The target was a TetR-family transcriptional regulator from Actinomycetes, and the sequence used may represent a single domain of it.

Target sequence: MRERVIDVPEAKPVGAGPTGVEPVGAESTGTEPAKPLRADARRNRDRLLQVAREAFAVEGIAVPLDVIARRAGVGPGTLYRHFPTKEALFEAVVHDRLHQLIHLARELGGDPGGDPGAALGTFLDHLLREAAPKQDLVDALVGSGIDIQDAVLATAAVLRDEIALLLSRAQAAGAVRADLTPADLMALVSAFLHAMRPRSATPADPARLLSVLLDGMAPRP

The site lay mostly on helices, combining an arginine-rich patch with a stretch of small, largely nonpolar side chains. The binder was a 126-residue nanobody, with residues numbered sequentially along each chain rather than by an antibody scheme.

Starting nanobody: QVQLVESGGGLVQPGGSLRLSCAASGFSFSIRRIDFLGWFRQAPGQGLEAVAAITTASGVTYYADSVKGRFTISRDNSKNTLYLQMNSLRAEDTAVYYCAALESFLDLYDGEALYWGQGTLVTVSS

Modelled complex:
């Protein structure tokens, strides 16, 4: 299968997030199955993003990029080629978290022997516990931030579609009230994510908030 | 055999318009593993640049700043066809244009796709 040659990306990509270097050995018709070079490149990107995510969570956005590169085991030039600015790296971390949530939703919803009500509940538990302290992820998911990039909104739309499928399956199984729309669920998720933001000395308990949400979603008699 | 085939490229004067098409065969854009469809371009001596992307389900679009307001991405899932309407073309738009099927938006950052087209040449010249 044919792939194209990519030169080293510029420090600031024109109109798109960072553009990676084309894998070595690209050659055939452009519709190739995933090959070892593509899988290796994705794995290297995912490692970089995991290190960045952990660094931002512990040390805040002020962490220097070269510190992140060293922790990921890559040279600073390699990091800057993928992510020319800290803003680009941070945006990619948000995309990565959304992608992980998309995969989780698909895994929970795709289990043919699974319980659709439990799948939705498990997903919501994960979402509320993991996403609430990350304002950029909350803003992306609910579409409410003023400065959210269009690219992030596109990825968030994929996740919202997956949540809608989890909801629909739970309703079809009789585990969730039939009159709750995907828009209603997203409004409730938004409200609960917002409520969990650190705003006081006594933060809300995610487990209690989830319990209230799930009780409210229970089938109506 | 999975294929993406671009068409609609050619020579056009500055300020002109072209519409690119990308027909898929051997798979459907509705496959849930494919969450994005996109257009990339590569100008002579330049690296690969992402131009535009669209989600397969919701139709949410993304545009590179260099083309925003001039280009429109769209798709017709019933025909397995992706489109790029290019208006107000400039000399710097001269490139080989590739359509692509993507598993995630992060694939735009890597210049990676699940499937690539063979490319169609667009030349903008007086």

All structures and effects described here were computed, resting on a model's assessment of a predicted interface rather than on measurement.

At the start, the nanobody's CDR1 and CDR2 loops lay along the target helix carrying A151, A154 and V158, with CDR1 also reaching target R106. CDR3 faced target R38, R42 and R45 and the helical stretch from E91 to H99. Each step below was compared with the incumbent, the best design up to that point.

## Step 1: L106→Y and E112→D

The CDR3 mutations L106→Y and E112→D together came out far behind the starting design in the prediction. Binder L106 had nestled among target R45, L49, A92, H95 and D96, while binder E112 formed a salt bridge with target R38. The variant could not be placed reliably, so its contacts were unknown. Tyrosine may have been too bulky, or aspartate too short to reach the arginine, but the two effects could not be separated.

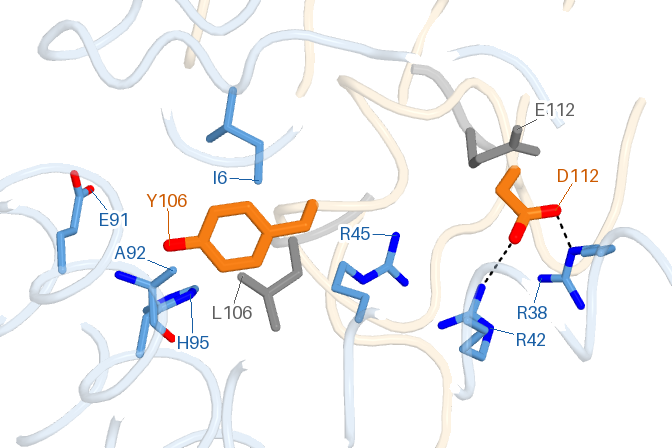
L106→Y and E112→D are shown with target residues including R38, R45 and H95, with old side chains gray, new ones orange and target residues blue. Each close-up shows one of several predicted models, with close polar atoms joined by dashes; the text goes by what most predictions agree on, which may be fewer bonds.

## Step 2: L106→D and D110→M

Combining L106→D with D110→M put the design behind the incumbent. The first mutation placed a charge where leucine had supplied nonpolar packing, and the second removed the carboxylate that paired with target R45. Either could plausibly have been costly, although no dependable model of the complex emerged to show how.

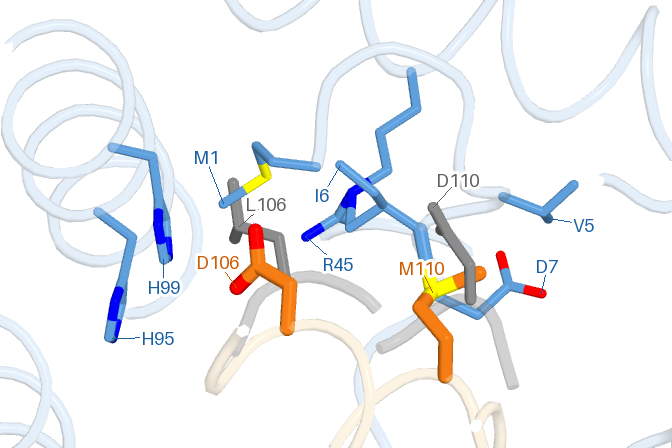
L106→D and D110→M appear with target residues including R45, H95 and H99.

## Step 3: V60→A and L106→Y

The variant carrying V60→A in CDR2 and L106→Y in CDR3 fell far behind. Binder V60 had rested against target A154 and A157, a surface that alanine would cover less well. The binding arrangement was again uncertain. Because step 1 shared the tyrosine, suspicion fell on that mutation, though neither step tested it alone.

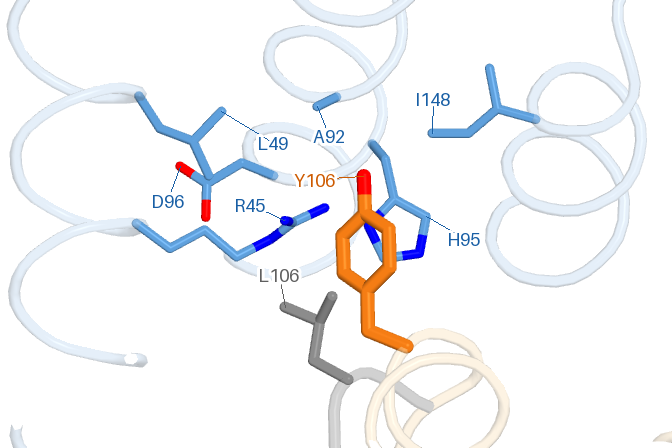
L106→Y is drawn with target residues including R45, L49, A92, H95 and D96.

## Step 4: A57→G and E112→S

With A57→G in CDR2 and E112→S in CDR3, the design came out far ahead in the prediction, and both mutations were carried forward. Binder position 57 only grazed target D161, whether as alanine or as glycine. At position 112 the salt bridge to target R38 gave way to a backbone hydrogen bond, and the serine also lay against target R42 and hydrogen-bonded to target R45. The nanobody shifted, and its R32 gained packing against target R106.

A small polar residue may have let CDR3 settle closer to the arginines than glutamate allowed. Glycine could also have helped by changing the flexibility of CDR2, so the credit belonged to the pair.

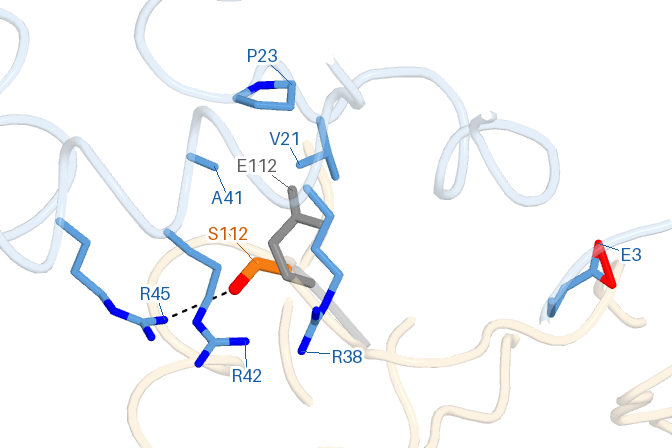
E112→S is shown with target residues including R38, A41, R42 and R45.

## Step 5: F105→L

F105→L, in CDR3, left the design far behind the new incumbent. The phenylalanine had touched both H95 and A151 of the target, spanning separate helices, whereas leucine reached only A151. The binder moved, and its S112 lost contact with target R42. Hydrophobicity alone therefore seemed insufficient here, and the reach and flat face of the ring probably mattered.

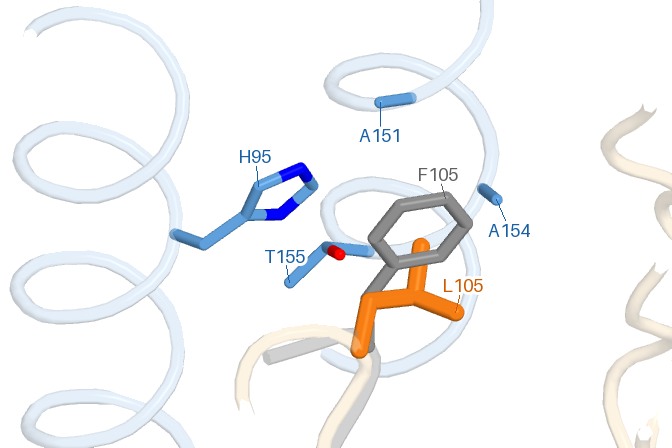
F105→L appears with target H95, A151, A154 and T155.

## Step 6: R32→L

The prediction placed the CDR1 mutation R32→L far behind. Binder R32 had formed a salt bridge with target E162, along with packing and a backbone hydrogen bond to target R106. Leucine made no consistent contact, and the nanobody changed position. Although the arginine had sat near the like charges of target R106 and R169, its favorable interactions apparently outweighed that repulsion.

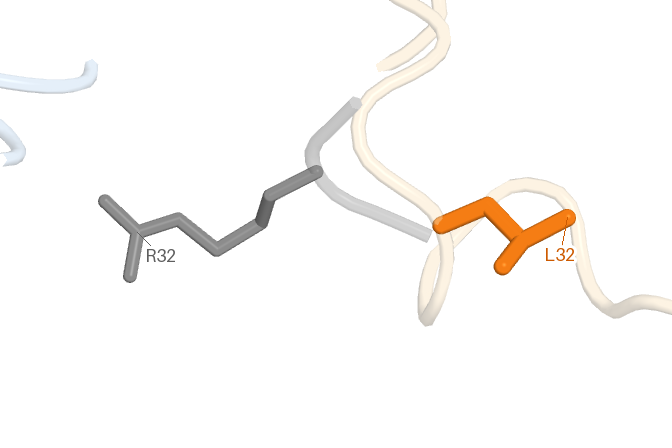
R32→L is shown with the old binder laid onto the new pose and no target residue near enough to be drawn.

## Step 7: S58→M and L106→R

S58→M in CDR2, paired with L106→R in CDR3, trailed the incumbent by a wide margin. Binder S58 had hydrogen-bonded to target D161 through both backbone and side chain, and methionine lacks the necessary hydroxyl. Binder L106, which by now also made a backbone hydrogen bond to target R45, was replaced by a long cation beside that arginine. Both were plausible liabilities, but the modelled complex was too uncertain to distinguish them.

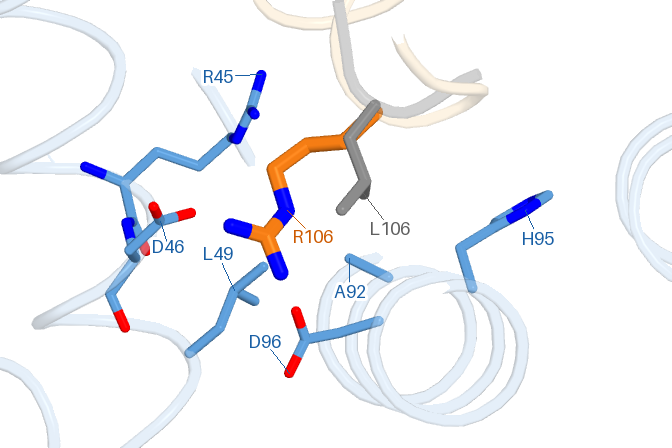
L106→R is laid onto the earlier design's pose, with target residues including R45, D46, L49 and D96.

## Step 8: L106→P and D107→K

The adjacent CDR3 mutations L106→P and D107→K came out far behind. Binder D107 had formed salt bridges with target R42 and R45, so lysine would be expected to turn attraction into repulsion. Proline may also have distorted the loop by constraining its backbone. Without a trustworthy placement of the variant, both explanations remained conjecture.

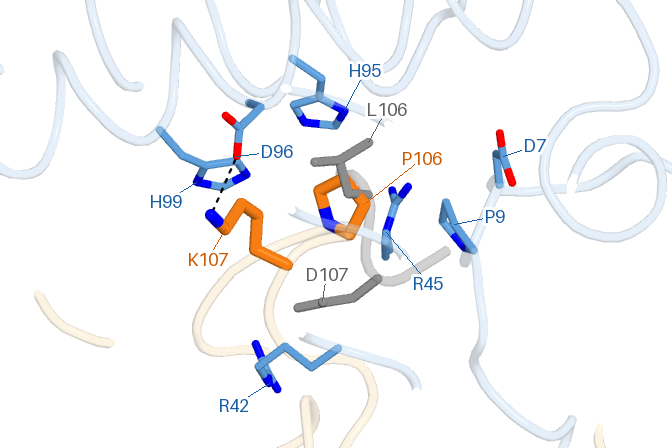
L106→P and D107→K are drawn with target residues including R42, R45, H95 and D96.

## Step 9: L106→I

On its own, L106→I finished behind the incumbent in the prediction. Isoleucine kept the packing against target R45, L49, H95 and D96 but lost the contact with A92 and the backbone hydrogen bond to R45. As the binder shifted, its S112 also parted from target R42. Since the two side chains are isomers, the result pointed to shape: branching nearer the backbone seemed to fit less well.

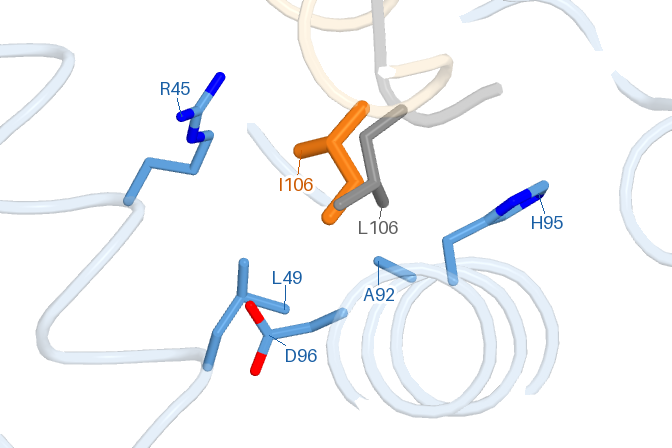
L106→I appears with target R45, L49, A92, H95 and D96.

## Step 10: L106→S

L106→S dropped the design far behind. Serine is small and polar, and presumably could not replace leucine's packing between target R45 and the helix bearing A92 and H95. Unlike the isoleucine variant, this one had no well-defined position on the target, which suggested that nonpolar bulk here helped to seat CDR3.

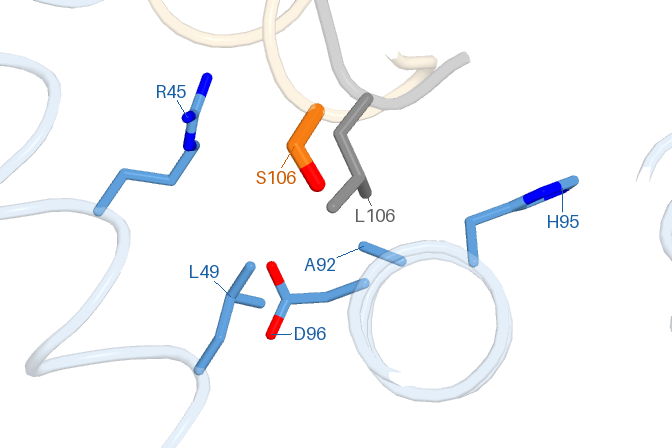
L106→S is shown with target R45, L49, A92, H95 and D96.

## Step 11: D110→T

The design with D110→T in CDR3 ended far behind the incumbent. Threonine touched target R45 and H82 but could not maintain the aspartate's salt bridge to R45. In the altered pose, binder L106 and S112 lost their hydrogen bonds to the same arginine, and S112 left target R42. The carboxylate may thus have held R45 in position for its other partners.

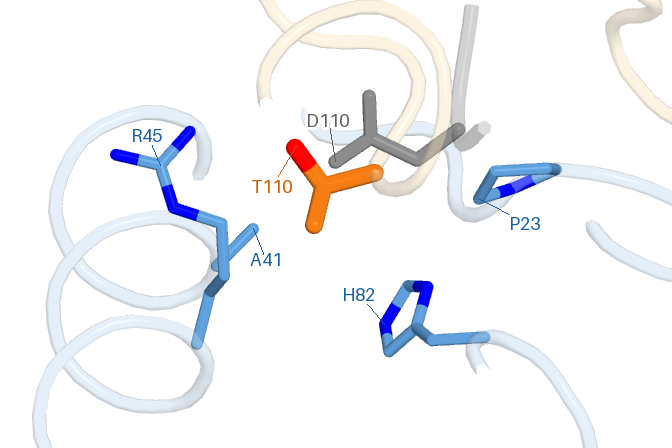
D110→T is drawn with target P23, A41, R45 and H82.

## Step 12: S104→Y

S104→Y, in CDR3, came out ahead in the prediction and was retained. Serine had contacted only target H99. Tyrosine kept that contact, extended to target R45 and H95, and hydrogen-bonded to the backbone of target D96. The accompanying shift gave binder D110 a hydrogen bond to target H82, while binder F36 lost target T155 and binder L106 lost target L49 and D96. The broad ring and the new hydrogen bonds appeared to more than repay those losses.

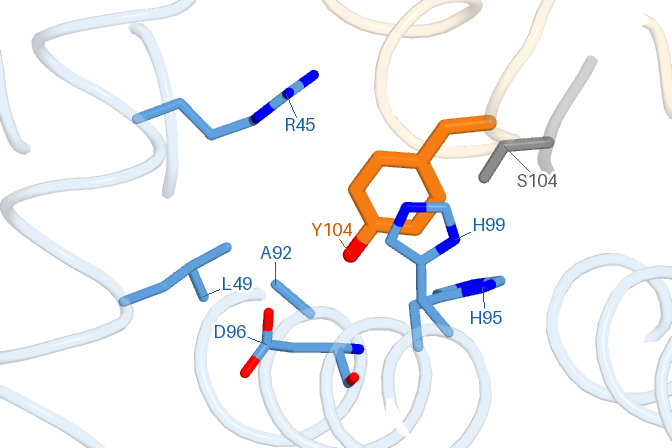
S104→Y appears with target residues including R45, H95, D96 and H99.

## Step 13: D107→E and Y109→L

Against the updated incumbent, the CDR3 pair D107→E and Y109→L fell far behind. Glutamate preserved the charge facing target R42 and R45 but lengthened the side chain. Binder Y109 had lain against target R4 and E91 and hydrogen-bonded to the latter, which a leucine side chain cannot do. The variant's placement was unresolved, and neither mutation could be singled out.

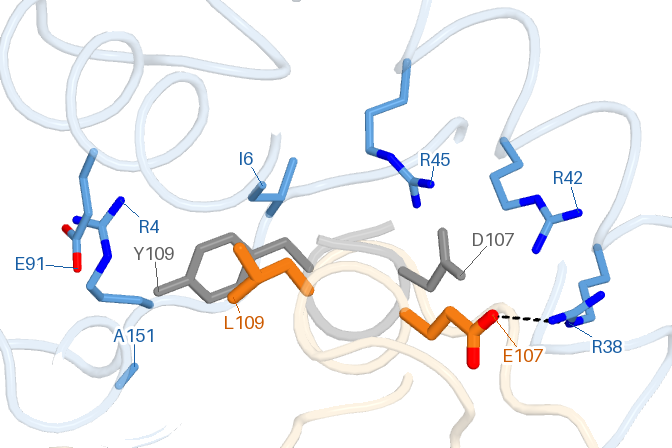
D107→E and Y109→L are shown with target residues including R4, R42, R45 and E91.

## Step 14: G111→D

G111→D set the design far behind in the prediction. This CDR3 glycine had only brushed target I6, whereas aspartate formed a salt bridge with target K12. However, the nanobody moved, losing the hydrogen bonds from its Y109 to target E91 and from its D110 to target H82. Glycine may have permitted a loop shape that mattered more than the added charge pair.

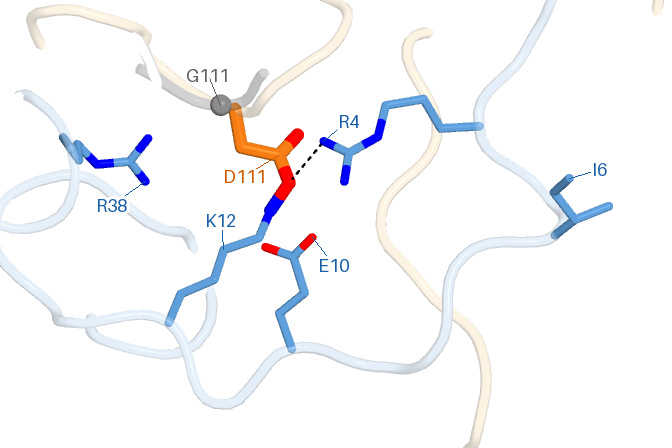
G111→D is drawn with target R4, I6, E10, K12 and R38.

## The resulting design and the target's preferences

The best design overall was that of step 12, which carried A57→G, S104→Y and E112→S. It came out far ahead of the start, with a confidently predicted interface.

Final nanobody: QVQLVESGGGLVQPGGSLRLSCAASGFSFSIRRIDFLGWFRQAPGQGLEAVAAITTGSGVTYYADSVKGRFTISRDNSKNTLYLQMNSLRAEDTAVYYCAALEYFLDLYDGSALYWGQGTLVTVSS

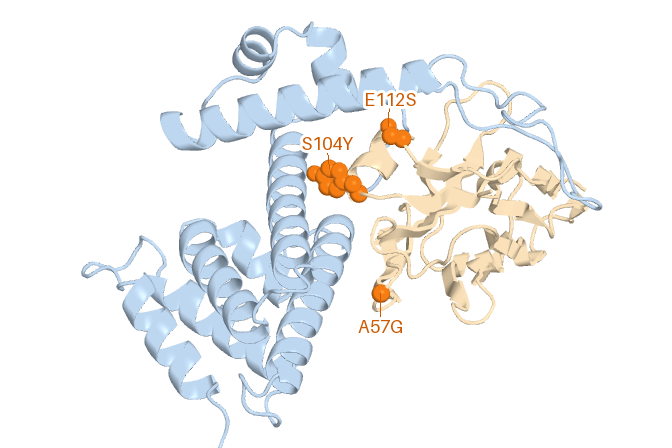
The whole final complex is shown with the target pale blue, the binder pale orange and the side chains that differ from the start as orange spheres.

The predictions favored a CDR3 that combined close packing around target H95 with polar partners for the target's arginines. On the binder, this meant aromatic residues at 104 and 105, leucine at 106, aspartate at 110 and glycine at 111, supported in CDR1 by an arginine at 32 facing target E162. Glycine at 57 and serine at 112 were favored as a pair. Binder S58, V60, D107 and Y109 made chemically suitable contacts but were changed only in combinations, so their individual importance remained unsettled.

The predictions disfavored every variant that replaced binder L106, even with isoleucine. They also argued against trading the ring at 105 for leucine, removing the charge at 32 or 110, or adding an acid at 111. A negative charge appeared useful against this arginine-rich site only where it preserved the surrounding packing and hydrogen bonds.